The target is N5-carboxyaminoimidazole ribonucleotide mutase.

Target sequence: MPLIGIIMGSDSDLPTMQGAVDICREFGVAYELRVVSAHRTPTDMAEYAQTAHQRGLKVIIAGAGGAAHLPGMVAAHTPLPVIGVPVQSHALKGLDSLLSIVQMPSGVPVATVAIGGAKNAGLLAVQILAASDPLLLEKMVAYKAQMAEQSRAKNANLG

Starting minibinder sequence: DEQKEALEFAKSYAAFLMEQYAKAGQAELALEKIRESYDAIINNGEVAEESKEVVRKFKDKFMKENQ

Computed backbone of the complex, before any changes:
């Protein structure tokens, strides 16, 4: 039973969104991965968003590039937290993606990570789950401890 | 074509924000958010000047028509 939904507007977004998948695998969290187009299949998008909590999902990670309407549209239709991943675009370098996601009106929140930041989206989704899952929280504590140790190791190499 | 992508974004973004802000009962805030968004693109050092000019022309026309 997946707990995290990872969705993207096009399969061309998968290289970016892989970072979220990798984090889910690292923490052993069940996820689903789907292409859901807000523009081409808006009814399918709305149904996905509206039924996600009934299917057992707890968090949706949504990535999109260009006129990146998917994360905001999903957020408007679901009671679940939505984490938006702006995918880097060609012409506007992902600013278009970022602005399309982050500039949603009051009442329609999208927790937006940096352009290309799918790894942090995965980490945030795990943190949301860990708030009520002590075993997952211990994994997150260990993860952060490992990051701190790796950082201290880099200082030793300078020295 | 990068200029075509920039124009398509500008058109799509304005329509999207106008709709989302209206649905949220905040229609009066949409134009300022749209303007700020286009300015962020126009002022970015990594976006090609031709793409910036497309966005700038659309912004100027759109703001004038919707004041």
């Amino acid at each position: 039973m997946p707990l995290i939904g990872i969705i993207m507007g096009s399969d061309s977004d998968l290289p970016t969104m892989q970072g979220a998948v990798d984090i889910c695998r690292e923490f052993g969290v069940a996820y689903e991965l789907r292409v859901v187009s807000a523009h081409r299949t808006p009814t399918d998008m709305a149904e996905y968003a509206q039924t996600a909590h009934q299917r057992g999902l707890k968090v949706i990670i949504a990535g999109a590039g260009g006129a990146a309407h998917l994360p905001g549209m999903v957020a408007a239709h679901t009671p679940l937290p939505v984490i938006g991943v702006p995918v880097q675009s060609h012409a506007l370098k992902g600013l278009d993606s970022l602005l399309s996601i982050v500039q949603m009106p009051s009442g329609v929140p999208v927790a937006t990570v940096a352009i290309g930041g799918a790894k942090n989206a995965g980490l945030l989704a795990v943190q949301i789950l860990a708030a009520s899952d002590p075993l997952l929280l211990e994994k997150m504590v260990a993860y952060k401890a490992q990051m701190a140790e790796q950082s201290r190791a880099k200082n030793a190499n300078l020295g | 074509d990068e200029q075509k992508e920039a124009l398509e974004f500008a058109k799509s973004y304005a329509a999207f924000l106008m709709e989302q802000y209206a649905k949220a009962g905040q229609a009066e805030l949409a134009l300022e958010k749209i303007r700020e968004s286009y300015d962020a693109i126009i002022n970015n050092g990594e976006v090609a000047e031709e793409s910036k000019e497309v966005v700038r022309k659309f912004k100027d026309k759109f703001m004038k028509e919707n004041q």

All structures and binding outcomes here are predictions, not measurements.

## Trial 1: F9W

Problem: How should F9W rank against the starting design in predicted binding?

Solution: Above it. In the binder's first helix, Phe9 rests against target Ala67, Leu92 and Asp96. Tryptophan keeps these contacts, reaches target Leu99 and hydrogen-bonds to Ser100. Its larger ring and NH donor probably outweigh the loss of binder Ser12's hydrogen bond to target His69. This variant becomes the current lead.

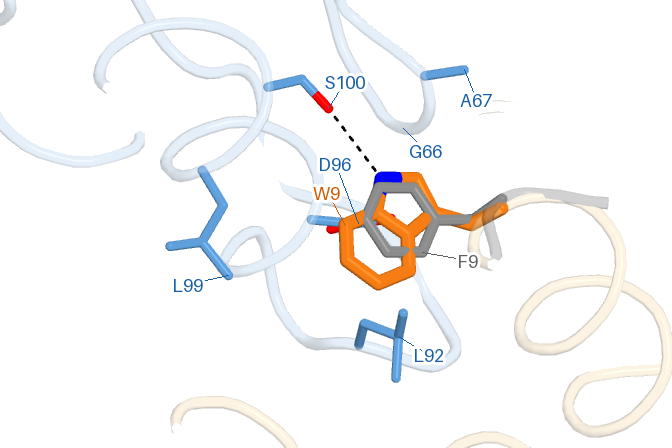
F9W near target Leu92, Leu99 and Ser100, with the old side chain gray, the new one orange and target residues blue. Dashes in these pictures mark polar contacts in a single prediction; the text counts only contacts that most of the models share.

## Trial 2: S37H

Problem: How would S37H alter the modelled interaction?

Solution: It would weaken it greatly. Ser37, in the binder's second helix, touches target Leu99 and hydrogen-bonds to Gln103. With histidine, the binder cannot be reliably placed. The ring may be too bulky here, and serine stays.

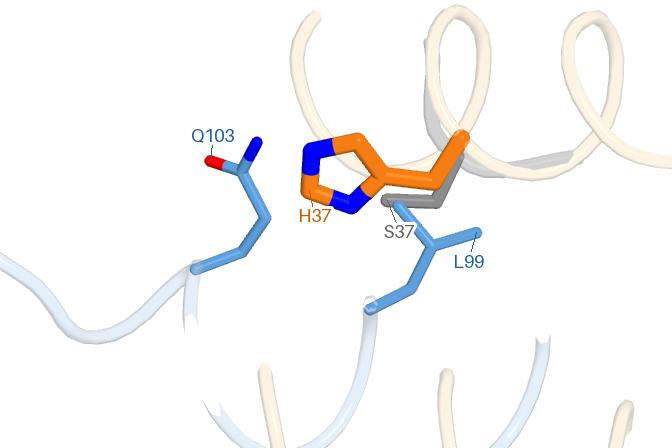
S37H beside target Leu99 and Gln103.

## Trial 3: I41Y

Problem: Does I41Y compromise predicted binding?

Solution: Yes, severely. Ile41, in the binder's second helix, nestles against target Leu92, Leu95 and Leu99. Tyrosine yields no trustworthy complex, so it is only an inference that its long, polar-tipped side chain fits these leucines poorly.

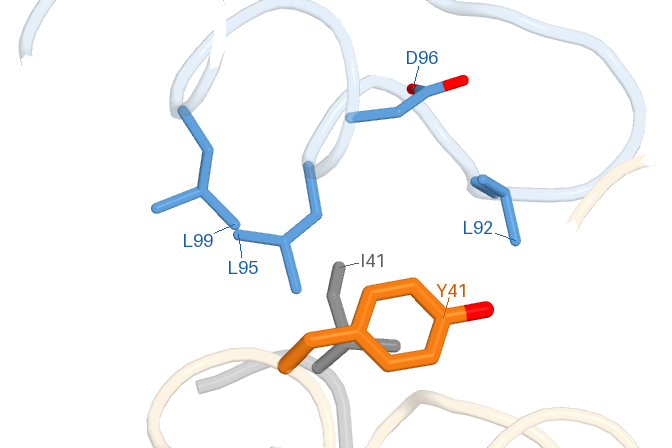
I41Y facing target Leu92, Leu95 and Leu99.

## Trial 4: Y13W

Problem: True or false: relative to the current lead, Y13W is expected to favor binding?

Solution: False; it is expected to disfavor binding strongly. Tyr13, in the binder's first helix, lies against target Leu99 and Ser100. Tryptophan adds target Gln103, while binder Leu17 and Ala40 gain contact with Gln103 and Leu99, respectively. These gains do not explain the setback, though the larger ring may strain the fit.

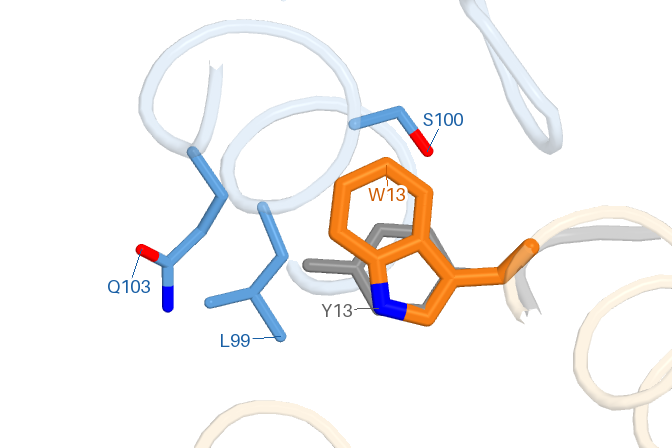
Y13W with target Leu99, Ser100 and Gln103.

## Trial 5: S51F

Problem: Is the S51F variant predicted to bind less well than the current lead?

Solution: Yes, less well. Ser51, in the binder's third helix, only grazes target Ala91 and Leu92. Phenylalanine presses against Ala91, and binder Tyr13 gains a hydrogen bond to target Leu99's backbone. However, binder Glu5 loses both its packing and its hydrogen bond with Ala91, suggesting that the ring displaces a useful neighbor.

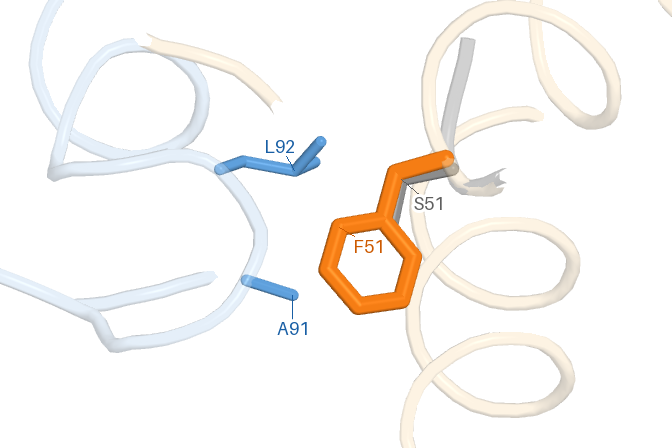
S51F near target Ala91 and Leu92.

## Trial 6: W9N

Problem: Where should W9N rank against the current lead in computed binding?

Solution: Far below it. Asparagine hydrogen-bonds to target Asp96 but gives up binder Trp9's broad packing and its bond to target Ser100. New hydrogen bonds from binder Glu5 and Ser12 to target His90's backbone and His69, respectively, apparently cannot replace the ring.

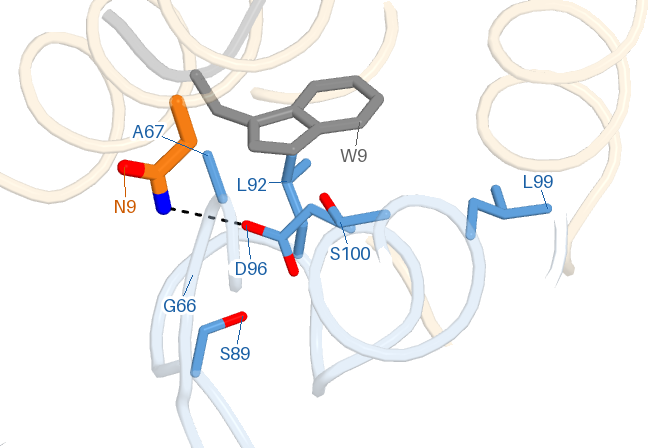
W9N among target Ala67, Leu92, Asp96 and Ser100.

## Trial 7: S51T

Problem: What would S51T do to the predicted interaction?

Solution: Probably nothing. Like binder Ser51, threonine is short and only brushes target Ala91 and Leu92. Binder Glu5 loses its hydrogen bond to Ala91's backbone, so that bond alone seems dispensable. The change is not kept.

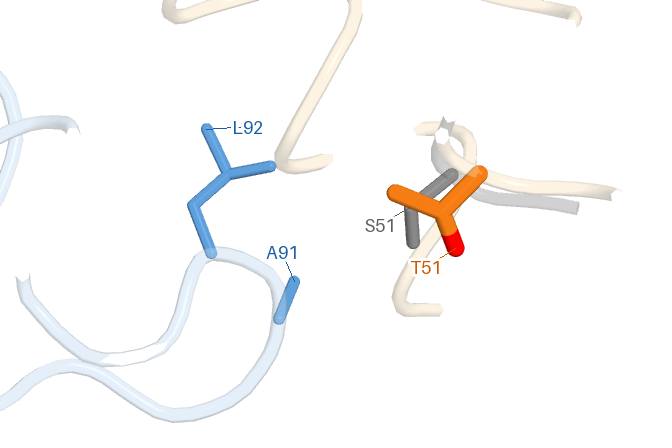
S51T beside target Ala91 and Leu92.

## Trial 8: W9G

Problem: Is W9G expected to compromise binding?

Solution: Yes, badly. Replacing binder Trp9 with glycine leaves only faint contact with target Ala67, Leu92 and Asp96, and binder Glu5 and Ala6 also lose interactions. Packing gained elsewhere does not compensate. Glycine probably leaves a gap and may also loosen the helix.

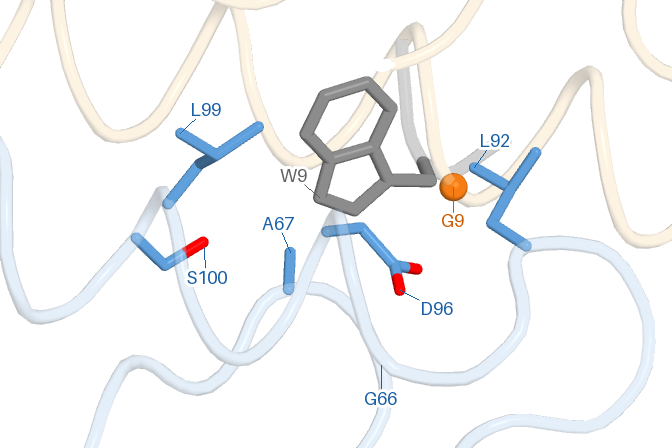
W9G near target Ala67, Leu92 and Asp96.

## Trial 9: S51N

Problem: True or false: S51N would improve on the current lead's predicted binding?

Solution: True. Where binder Ser51 scarcely reaches the target loop, asparagine hydrogen-bonds to the backbone of its Ala91. The amide plausibly offers reach that serine and threonine lack, without phenylalanine's bulk. S51N joins F9W in the current lead.

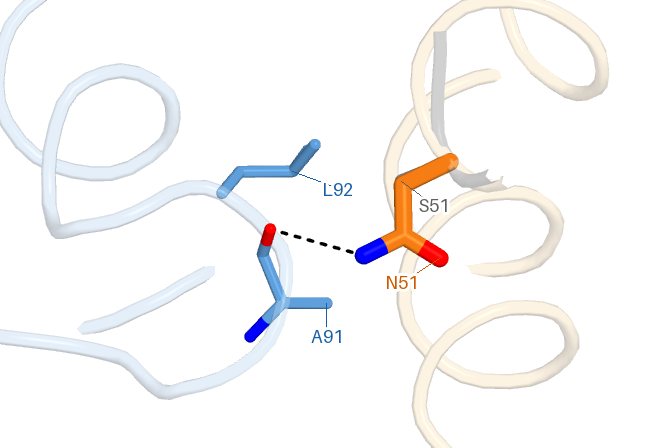
S51N with target Ala91 and Leu92.

## Trial 10: F16Y

Problem: Is the F16Y variant modelled to bind less well than the current lead?

Solution: No, about as well. Phe16, in the binder's first helix, sits against target His69, Met73 and Met104. Tyrosine preserves this and adds a hydrogen bond to His69's backbone, perhaps offset by the cost of stripping water from its hydroxyl. Phenylalanine stays.

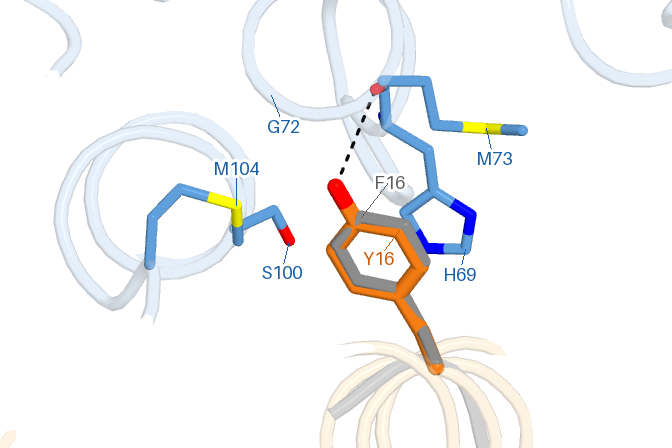
F16Y among target His69, Met73 and Met104.

## Trial 11: W9M

Problem: How should W9M rank against the current lead in predicted binding?

Solution: Far below it. Methionine touches target Gly66 and Ala67 but loses binder Trp9's contacts with target Leu92, Asp96, Leu99 and Ser100. Binder Glu5 no longer sits near the similarly charged Asp96, yet any relief is insufficient. A flexible hydrophobic chain seems no substitute for a broad ring.

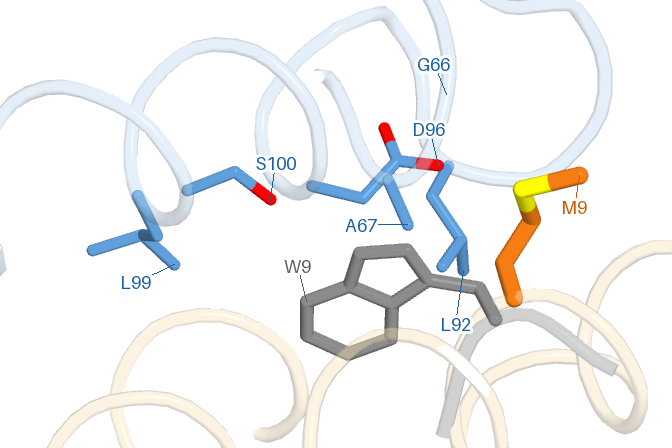
W9M near target Gly66, Ala67, Leu92 and Leu99.

## Trial 12: N44M

Problem: How would N44M affect the computed interaction?

Solution: It would likely leave it unchanged. Asn44, in a binder loop, leans on target Leu95, and so does methionine. The more hydrophobic side chain finds no additional partner and is not adopted.

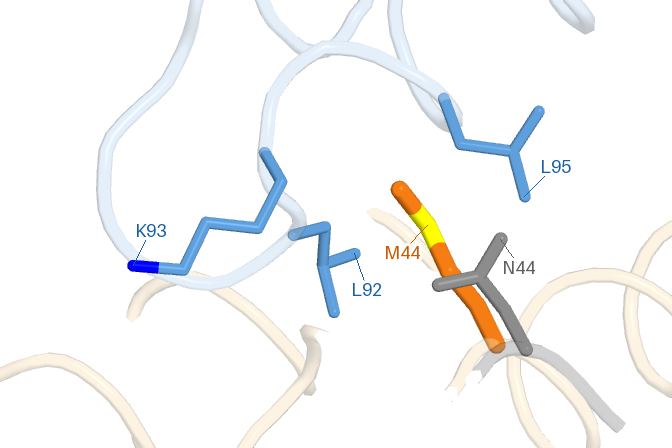
N44M beside target Leu92, Lys93 and Leu95.

## Trial 13: Y13L

Problem: Does Y13L compromise modelled binding?

Solution: No, it remains intact. Leucine only skims target Leu99 and Ser100, which binder Tyr13 packs against. Gains elsewhere may compensate: binder Trp9 hydrogen-bonds to target Asp96's backbone, binder Ser12 bonds to target His69, and binder Ala40 meets Leu99. This position appears to tolerate shrinking better than enlargement. Tyrosine stays.

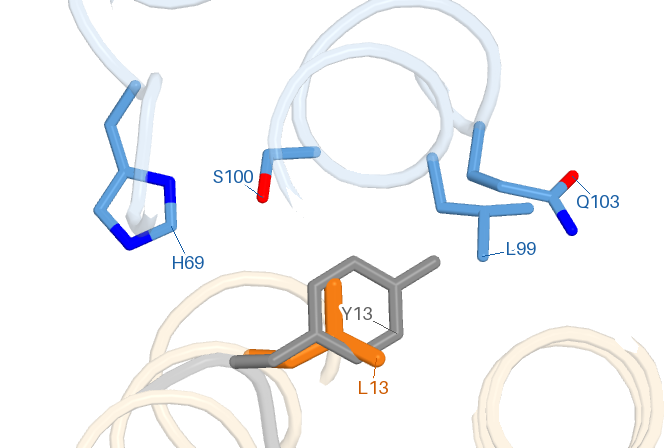
Y13L with target His69, Leu99 and Ser100.

## Trial 14: A6I

Problem: True or false: compared with the current lead, A6I is predicted to favor binding?

Solution: False; it is predicted to disfavor it. Ala6, in the binder's first helix, touches target Leu92. Isoleucine also reaches target Ala91, but binder Glu5 loses its packing and hydrogen bond there, while escaping the like charge of target Asp96. As with S51F, added bulk may crowd this loop.

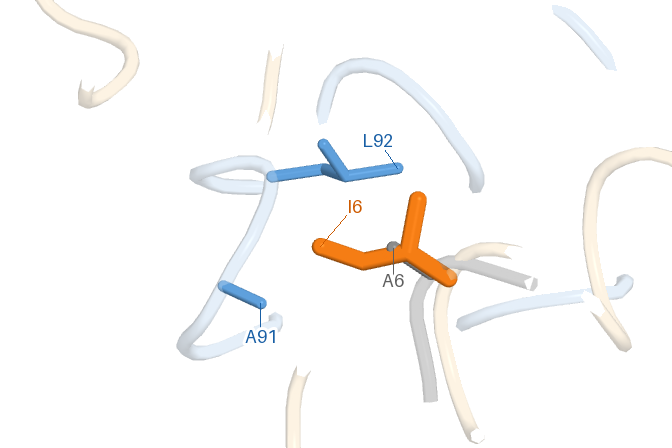
A6I facing target Ala91 and Leu92.

## Trial 15: K4E

Problem: Is the K4E variant expected to bind less well than the current lead?

Solution: No, about equally well. Neither lysine nor glutamate at this spot in the binder's first helix makes lasting contact with the target, which probably explains why reversing the charge matters little. Binder Trp9 gains a hydrogen bond to target Asp96's backbone without evident benefit. Lysine stays.

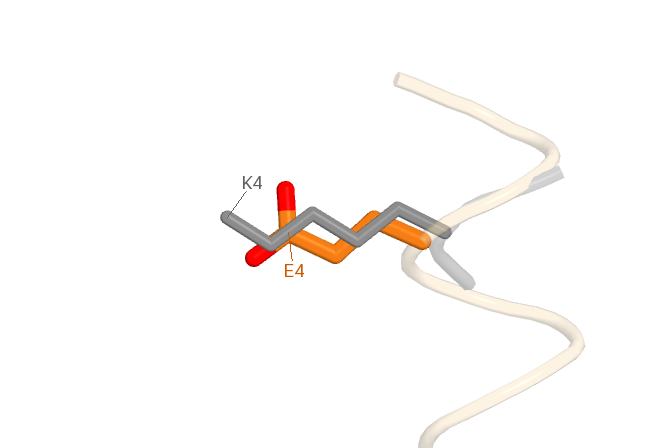
K4E, with no target residue near enough to show.

## Trial 16: I41Q

Problem: Where should I41Q rank against the current lead in computed binding?

Solution: Far below it. Binder Ile41 covers target Leu92, Leu95 and Leu99, whereas glutamine leaves the binder's placement uncertain. A polar amide presumably suits these leucines poorly. Together with I41Y, this suggests a need for a compact, nonpolar side chain.

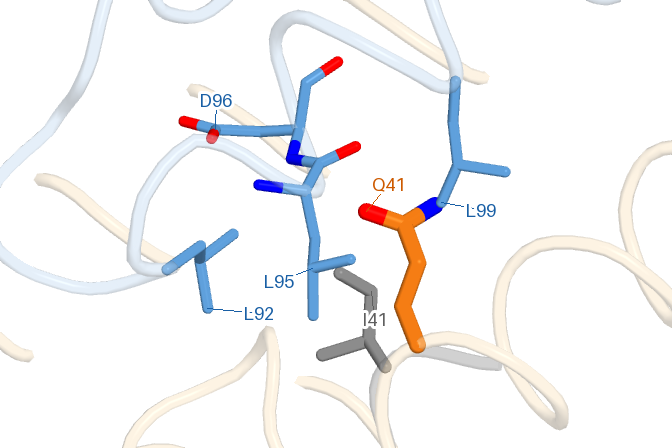
I41Q, overlaid on the earlier design's pose, near target Leu92, Leu95 and Leu99.

## Trial 17: V47I

Problem: How would V47I alter the predicted interaction?

Solution: It would strengthen it. Val47, in a binder loop, rests on target Leu92. Isoleucine retains that contact and extends to target Lys93, its extra carbon probably enlarging the nonpolar contact surface. V47I enters the current lead.

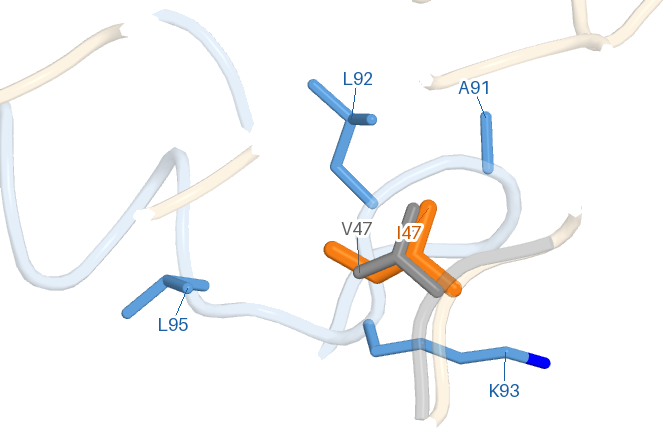
V47I beside target Leu92 and Lys93.

## The resulting design

The best design combines F9W, S51N and V47I. Its predicted binding is far better than the starting design's, and its interface is modelled with confidence.

Final sequence: DEQKEALEWAKSYAAFLMEQYAKAGQAELALEKIRESYDAIINNGEIAEENKEVVRKFKDKFMKENQ

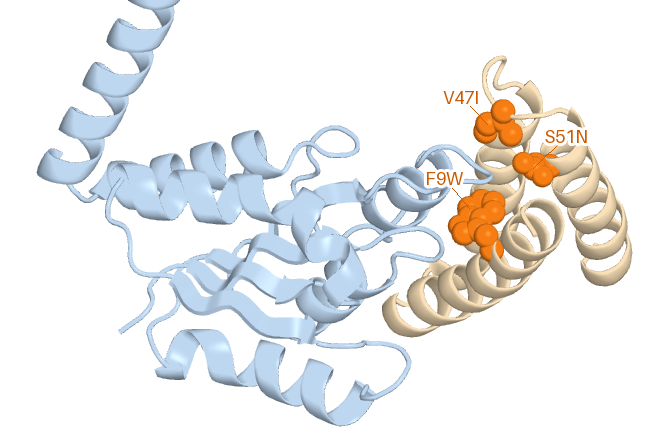
The whole complex, with the target pale blue, the binder pale orange and the side chains from F9W, V47I and S51N as orange spheres.

## What this target wants

The predictions favor well-fitted hydrophobic cover over target Leu92, Leu95 and Leu99. Binder position 9 needs a large aromatic ring, with tryptophan, which also bonds to target Ser100, the best tried. Isoleucine is preferred at binder positions 41 and 47. Two polar binder residues complement these: a small serine at 37, bonding to target Gln103, and asparagine at 51, reaching target Ala91's backbone.

Binder position 16 accepts phenylalanine or tyrosine, and 13 accepts tyrosine or leucine, while 4 and 44 tolerate the changes tried. Binder Gln20, Tyr21, Ala24 and Gln26 meet the target stretch from Gln103 to Ser106, and binder Glu2 meets target His90, but their importance is untested.

In the binder, the predictions argue against removing the ring at 9, placing tryptophan at 13 or histidine at 37, putting polar groups at 41, and adding large hydrophobic side chains at 6 or 51. An extra contact seems to help only when it fits alongside the packing already there.